# Designing a minibinder against the protease Prp

The target is Prp, a ribosomal processing cysteine protease from Eubacteriales. Its binding site is mostly helical and mixes hydrophobic, polar and charged side chains.

Target sequence: MIKVTIYKTDKHEYVGFDAQGHAGYSDEGMDIVCAAASALIINTINAIERYTSDEISVVTDDSEDAQGLIQFRFTGEKPTHDADLLLKTMILGLGEIEDDSEYEPYIDIIFEEV

Starting minibinder, 83 residues: SSAEEKEELAEELISRAEDKLESTKRLARAAKKGAPKFLAALNGMSTNLALVKKSPDPQARIDFAIENMQNTQIVLDLIRASQ

Backbone model:
């Protein structure tokens, strides 16, 4: 199961997310839902890093105790327009993955106000 | 010149990443299981590539095109394994 927590402000600004329990890139027992979500999450982080001027922090922990944790945060003032668009695109894609009834138990998307 | 070489490489790699996404989407549409989920991921990656393609920095385009193709390959392998 992968749990994605999206952090937003009361002004509807996305300021970061945590993803935990993503499958990683193992050769065995790969979960279609977890791997698809992880690929999209990693691709989105890479796009923000390469394209936007935003200051970000990415912390990863692949130890068994962390269950494949990724922590993403904007560390500057507020996200640029393009970073906000990239995050919204990621959230839309994850929502489509979550809504498939065959795979619903493998992903959970939660929004928290900060 | 080295600058021209980077622009040519960036253009080539972006085109390869776009082609890989489109071919992988065709396989995803034909998948018996998981087609909507594969397409959700691939469509997001296509949107990301379209944005990074606008970067004036050819090194940013080169690096992301490579990363994008690696991520697309993961989805491709999942489609093949699930069929």
């Amino acid at each position: 199961m992968i749990k994605v927590t999206i952090y937003k402000t009361d002004k509807h600004e996305y300021v970061g997310f945590d993803a935990q329990g993503h499958a990683g890139y193992s050769d065995e027992g790969m979960d279609i839902v977890c791997a698809a979500a992880s690929a999209l999450i990693i691709n989105t982080i890479n796009a923000i890093e390469r394209y936007t001027s935003d200051e970000i922090s990415v912390v990863t922990d692949d130890s068994e105790d962390a269950q494949g944790l990724i922590q993403f945060r904007f560390t500057g003032e507020k996200p640029t327009h393009d970073a906000d668009l990239l995050l919204k695109t990621m959230i839309l894609g994850l929502g489509e993955i979550e809504d498939d009834s065959e795979y619903e138990p493998y992903i959970d998307i939660i929004f928290e106000e900060v | 010149s080295s600058a021209e070489e980077k622009e040519e490489l960036a253009e080539e790699l972006i085109s390869r990443a776009e082609d890989k996404l489109e071919s992988t989407k065709r396989l995803a549409r034909a998948a018996k299981k998981g087609a909507p989920k594969f397409l959700a991921a691939l469509n997001g990656m296509s949107t990301n590539l379209a944005l990074v393609k606008k970067s004036p920095d050819p090194q940013a385009r080169i690096d992301f095109a490579i990363e994008n193709m690696q991520n697309t390959q993961i989805v491709l392998d999942l489609i093949r394994a699930s069929q």

The binder meets Prp mainly through its helices 2 and 3. Every structure and outcome here is a computed prediction, untested by experiment. Each variant is made from the current lead, the best design so far, and compared with it. Substitutions are always in the binder.

## Helix 3 and its polar contacts

Q: Binder E67, in helix 3, lies against target N46 and forms a salt bridge with target R50. Is the E67Q variant predicted to lose or gain affinity?

A: It loses a great deal of predicted affinity, and no reliable bound arrangement emerges. Glutamine is similar in size but neutral, so the charge pairing with R50 probably matters.

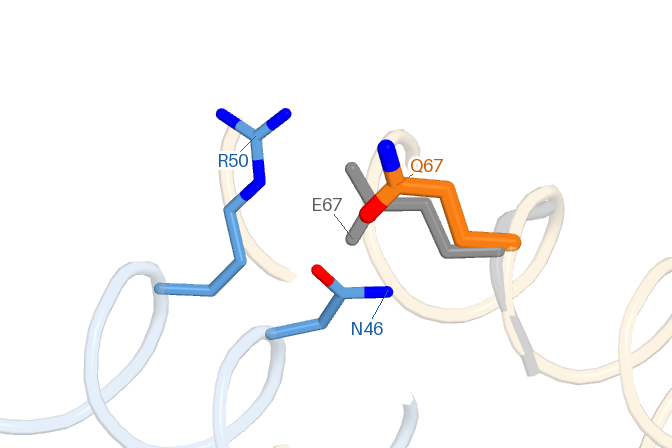
E67Q laid onto the lead's pose, with the old side chain gray, the new one orange, and target N46 and R50 blue. Each close-up shows one of several predicted models, with close polar atoms joined by dashes; the text counts only contacts that most of the models share.

Q: Binder S82, at the end of helix 3, touches target I32. What is the predicted effect of S82H on binding?

A: Positive, and strongly so. Histidine rests against target E28 and hydrogen-bonds to it, suggesting that its longer reach suits this acidic edge. S82H enters the current lead.

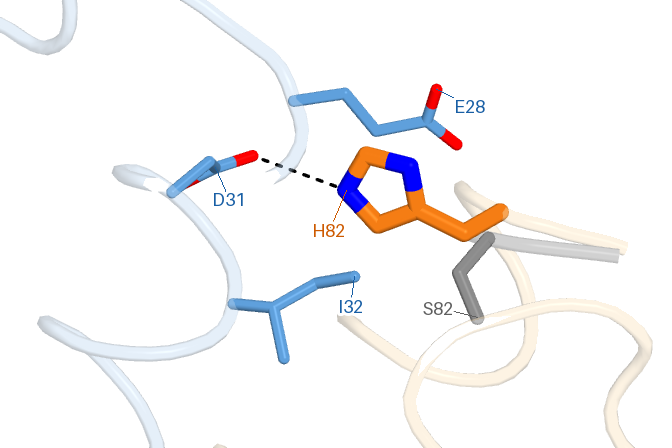
S82H beside target E28, D31 and I32.

Q: In binder helix 3, D63 and E67 both pair with target R50, E67 also meets target N46, and V75 grazes target A39. Is a gain, a loss or no change expected from D63P/E67Y/V75E?

A: A large predicted loss, with no dependable placement on Prp. Removing the E67 charge, putting proline in a helix and bringing an acid near a nonpolar residue could each contribute.

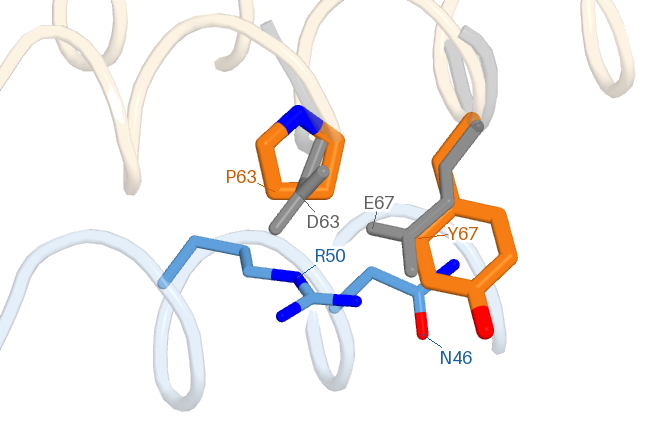
E67Y and D63P laid onto the lead's pose, near target N46 and R50.

## Helix 2 and the middle of the site

Q: Binder N48, in helix 2, hydrogen-bonds to target N43 and T44 and sits against target A47 and L86. Would N48W be considered affinity-maturing?

A: No, it sharply erodes predicted affinity, and the binding mode becomes uncertain. Tryptophan probably cannot fit this snug polar spot or reproduce the small amide's hydrogen bonds.

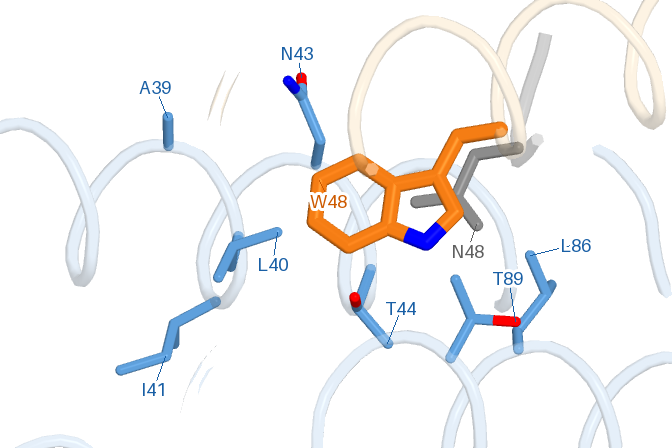
N48W among target L40, N43, T44, L86 and T89.

Q: In the binder's loops, K33 forms a salt bridge with target E28, and S55 touches target Y51. Does K33Y/S55I lose or gain modelled affinity?

A: It loses heavily, with no convincing complex predicted. Tyrosine gives up the charge pairing, and branched isoleucine may strain its loop, but their effects cannot be separated.

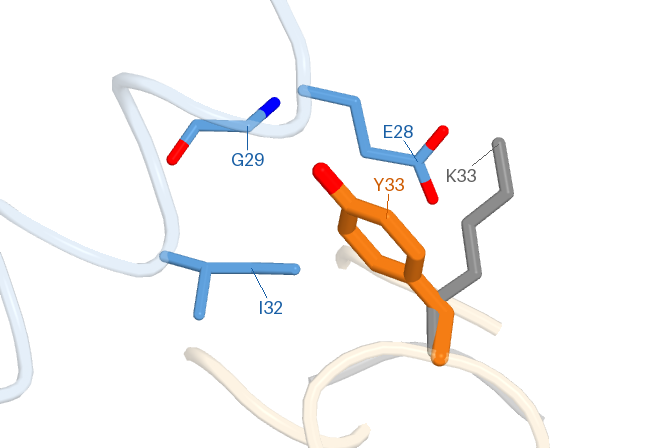
K33Y laid onto the lead's pose, near target E28, G29 and I32.

Q: Binder G44, in helix 2, brushes target L40 and T89, while binder N68, in helix 3, just reaches target N43. What is the computed effect of G44F/N68P on binding?

A: Negative, by a wide margin, and the binder cannot be reliably placed. Phenylalanine may wedge the proteins apart where glycine allows a close approach, and proline may disrupt helix 3.

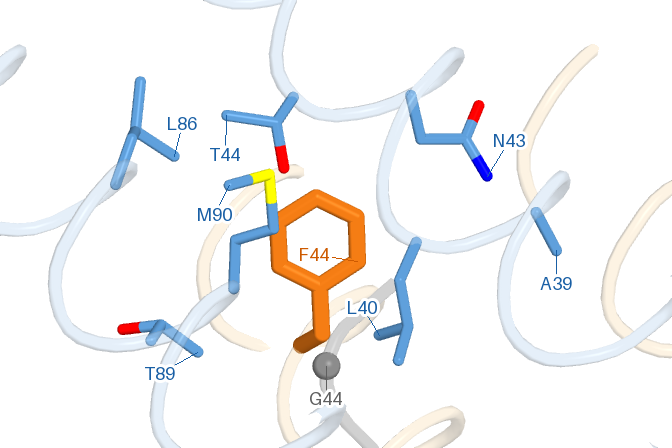
G44F facing target L40, N43, T44, L86 and T89.

Q: Binder V52, in helix 2, contacts target A47 and Y51. In helix 3, A60 meets target R50 and V75 skims target A39. Gain, loss or no change from V52L/A60E/V75F?

A: A large predicted loss, leaving no well-defined complex. Glutamate might seem a good partner for R50, but all three side chains grow, so crowding is a plausible cause.

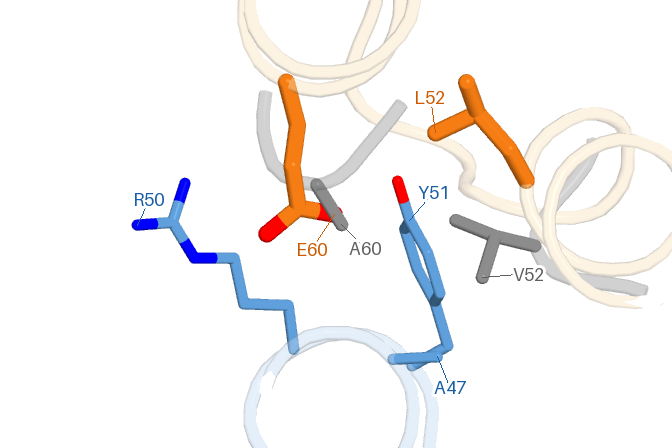
V52L and A60E beside target A47, R50 and Y51.

## The patch around target I32 and the rim at R50

Q: Binder K37, early in helix 2, lies across target I32, V33 and I97. Would K37R count as an affinity-maturing substitution?

A: No, it erodes predicted affinity. Arginine keeps those contacts, adds target D100 and hydrogen-bonds to the backbone of I97 and D100. The contacts look richer and do not explain the decline.

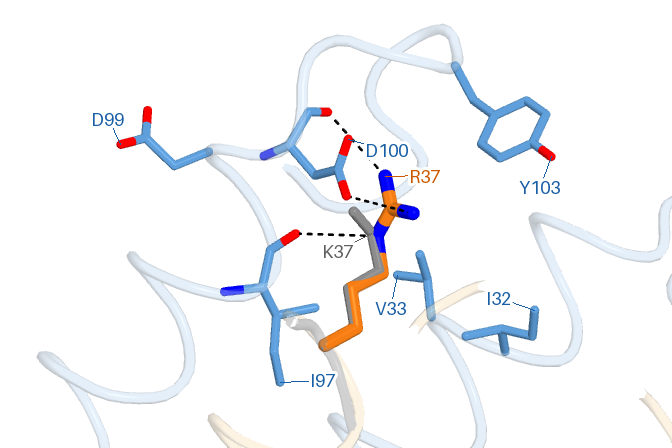
K37R with target I32, V33, I97 and D100.

Q: Binder A41, in helix 2, sits against target A36. In helix 3, N68 grazes target N43 and H82 hydrogen-bonds to target E28. Does A41M/N68S/H82K lose or gain affinity relative to the current lead?

A: It is predicted to lose substantially, and its position on Prp is unresolved. Methionine may be too large for alanine's place, or lysine may be a poor substitute for the histidine ring.

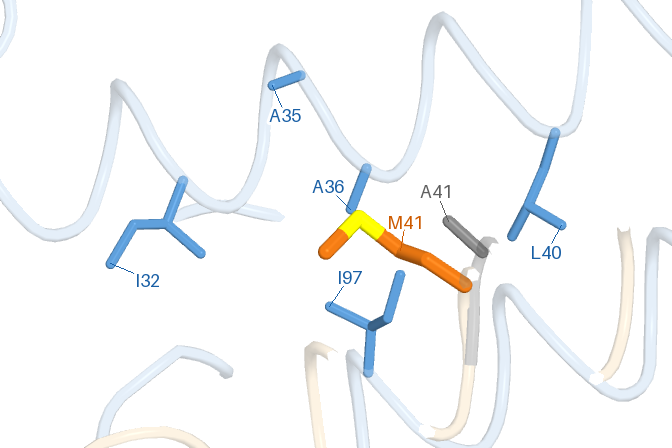
A41M near target I32, A36, L40 and I97.

Q: Binder K54, in helix 2, lightly touches target Y51. In helix 3, A60 meets target R50, and L78 covers target D31, I32 and A35. How is K54Q/A60Y/L78F expected to affect binding?

A: Negatively. Q54 still only brushes Y51, Y60 stays against R50, and F78 keeps D31 and A35 but leaves I32. These small shifts do not identify which substitution is responsible.

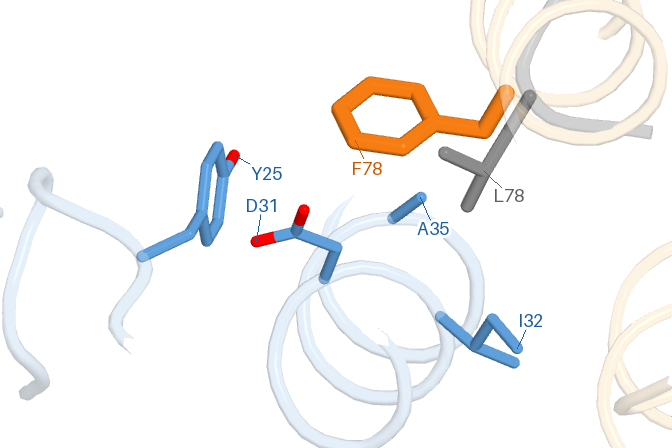
L78F beside target Y25, D31, I32 and A35.

Q: In binder helix 2, K37 contacts target I32, V33 and I97, and A40 meets target E96. In helix 3, F64 spans target N43, N46, A47 and R50. Gain, loss or no change from K37E/A40Y/F64W?

A: A steep computed loss, without a trustworthy bound structure. Glutamate may be repelled by nearby target acids such as E96, while either larger ring could disturb a close fit.

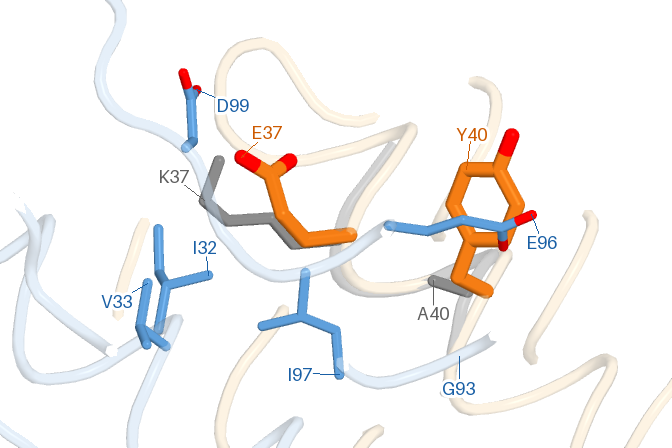
K37E and A40Y laid onto the lead's pose, near target I32, V33, E96 and I97.

Q: Binder A41 faces target A36, and binder L78 rests on target D31, I32 and A35. Would A41M/L78M be expected to mature affinity?

A: No, predicted affinity erodes severely. M41 reaches target A36, L40, G93 and I97, while M78 retains only I32. Binder N71 and I74 pick up target A39 and A35, respectively, but binder K33 loses its salt bridge to target E28, and binder K37 leaves target I32 and V33. Extra bulk at 41 may shift the binder, which would fit both A41M variants, though neither isolates it.

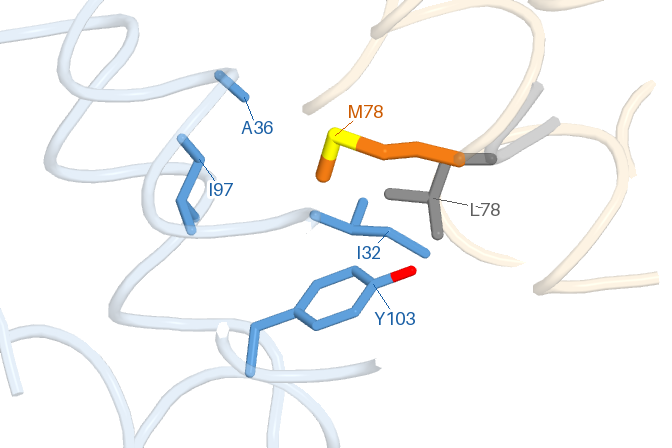
L78M with the lead laid onto the new pose, showing target I32, A36, I97 and Y103.

Q: In binder helix 3, D63 forms a salt bridge with target R50, and L78 touches target D31, I32 and A35. Does D63K/L78Y lose or gain predicted affinity?

A: It gains, and becomes the current lead. K63 stays against R50 despite their like charges, Y78 contacts D31 and A35, and binder M45 now reaches target L40. The salt bridge from 63 appears dispensable. The added hydrophobic contact may help, but the contacts do not clearly explain the gain.

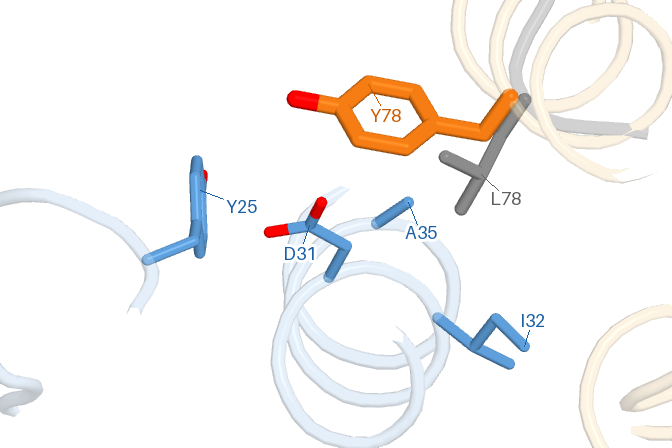
L78Y beside target Y25, D31, I32 and A35.

Q: Binder K37 lies on target I32, V33 and I97 and now hydrogen-bonds to the I97 backbone. Binder L51, also in helix 2, contacts target Y51, L85 and L86, while binder Y78 meets target D31 and A35. What is the modelled effect of K37V/L51V/Y78A on binding?

A: Positive, and all three pass into the current lead. V37 keeps the hydrophobic contacts and adds target Y103, V51 retains Y51 and L86, and A78 only skims A35. The backbone of binder G34 gains a hydrogen bond to Y103, and binder I74 settles onto target A35 and A39, although binder A40 leaves target E96. Smaller side chains may together let the helices seat more closely.

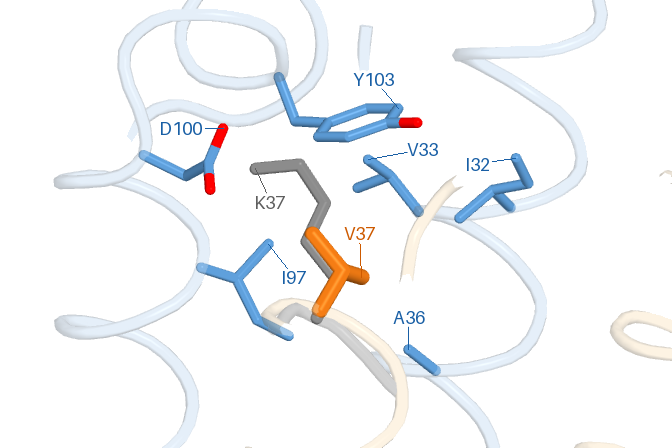
K37V among target I32, V33, I97 and Y103.

## The charged edges and the surface at target L40

Q: Binder K63 sits against like-charged target R50. Binder H82 now touches target E28, D31 and I32, hydrogen-bonding to D31. Gain, loss or no change from K63D/H82N?

A: Essentially no predicted change, so the current lead stays. D63 restores the salt bridge and binder N71 gains a hydrogen bond to target N43, while N82 keeps E28 and I32 but loses D31. The effects may cancel, or each may be small.

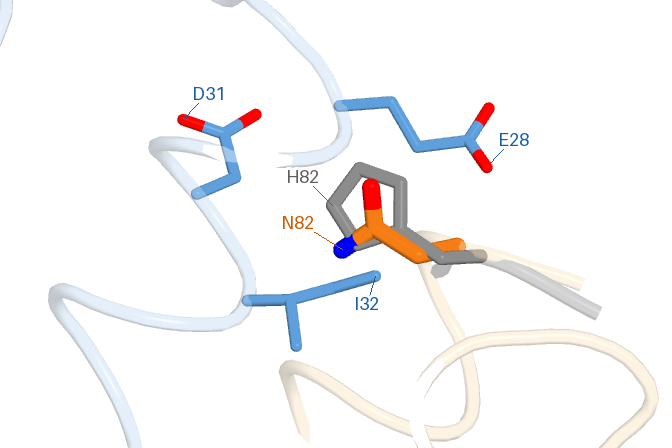
H82N beside target E28, D31 and I32.

Q: Binder G44 makes only glancing contact with target L40 and T89. Would G44A be considered affinity-maturing?

A: No, predicted affinity stays about flat, and glycine is kept. The new methyl group rests on L40 and binder N71 gains a hydrogen bond to target N43, but binder N48 loses its bond to target T44. There seems to be room for alanine, without net benefit.

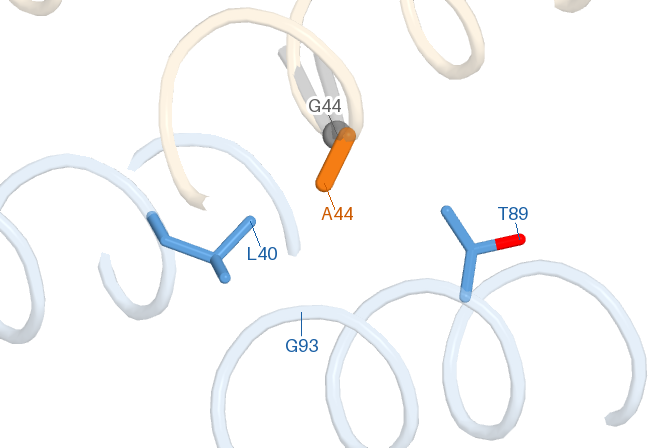
G44A facing target L40, T89 and G93.

## What Prp wants from a binder

The best design carries K37V/L51V/D63K/L78A/S82H. It is predicted to bind far better than the start, with a confidently modelled interface.

Its sequence: SSAEEKEELAEELISRAEDKLESTKRLARAAKKGAPVFLAALNGMSTNLAVVKKSPDPQARIKFAIENMQNTQIVLDAIRAHQ

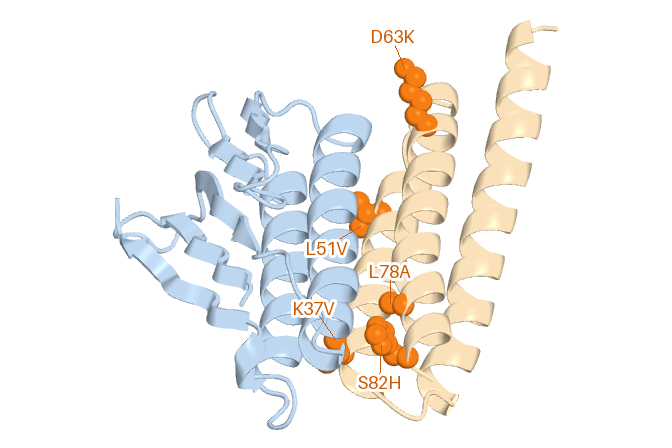
The final complex, with the target pale blue, the binder pale orange and side chains that differ from the start as orange spheres.

The clearest preferences come from single substitutions. The predictions favor an acid at binder position 67 to pair with target R50, a small hydrogen-bonding amide at 48 for target N43 and T44, and histidine at 82 beside target E28 and D31.

Around these, the favored design presents a hydrophobic face. Binder V37 and F38 cover target I32, binder M45 and I74 meet target A39, binder V51 and V52 lie against target Y51, and binder F64 spans the target helix from N43 to R50. Compact side chains at binder 37, 51 and 78 are favored as a group. Small residues look safest at 41 and 44, while 63 appears to accept either charge.

The predictions argue against neutralizing binder E67, placing tryptophan at 48 or using arginine at 37. Less directly, combined substitutions warn against bulk at 41 or 44, an acid at 37, proline in helix 3 and loss of the binder's K33 salt bridge. Overall, they favor a close fit over larger side chains that merely touch more of Prp.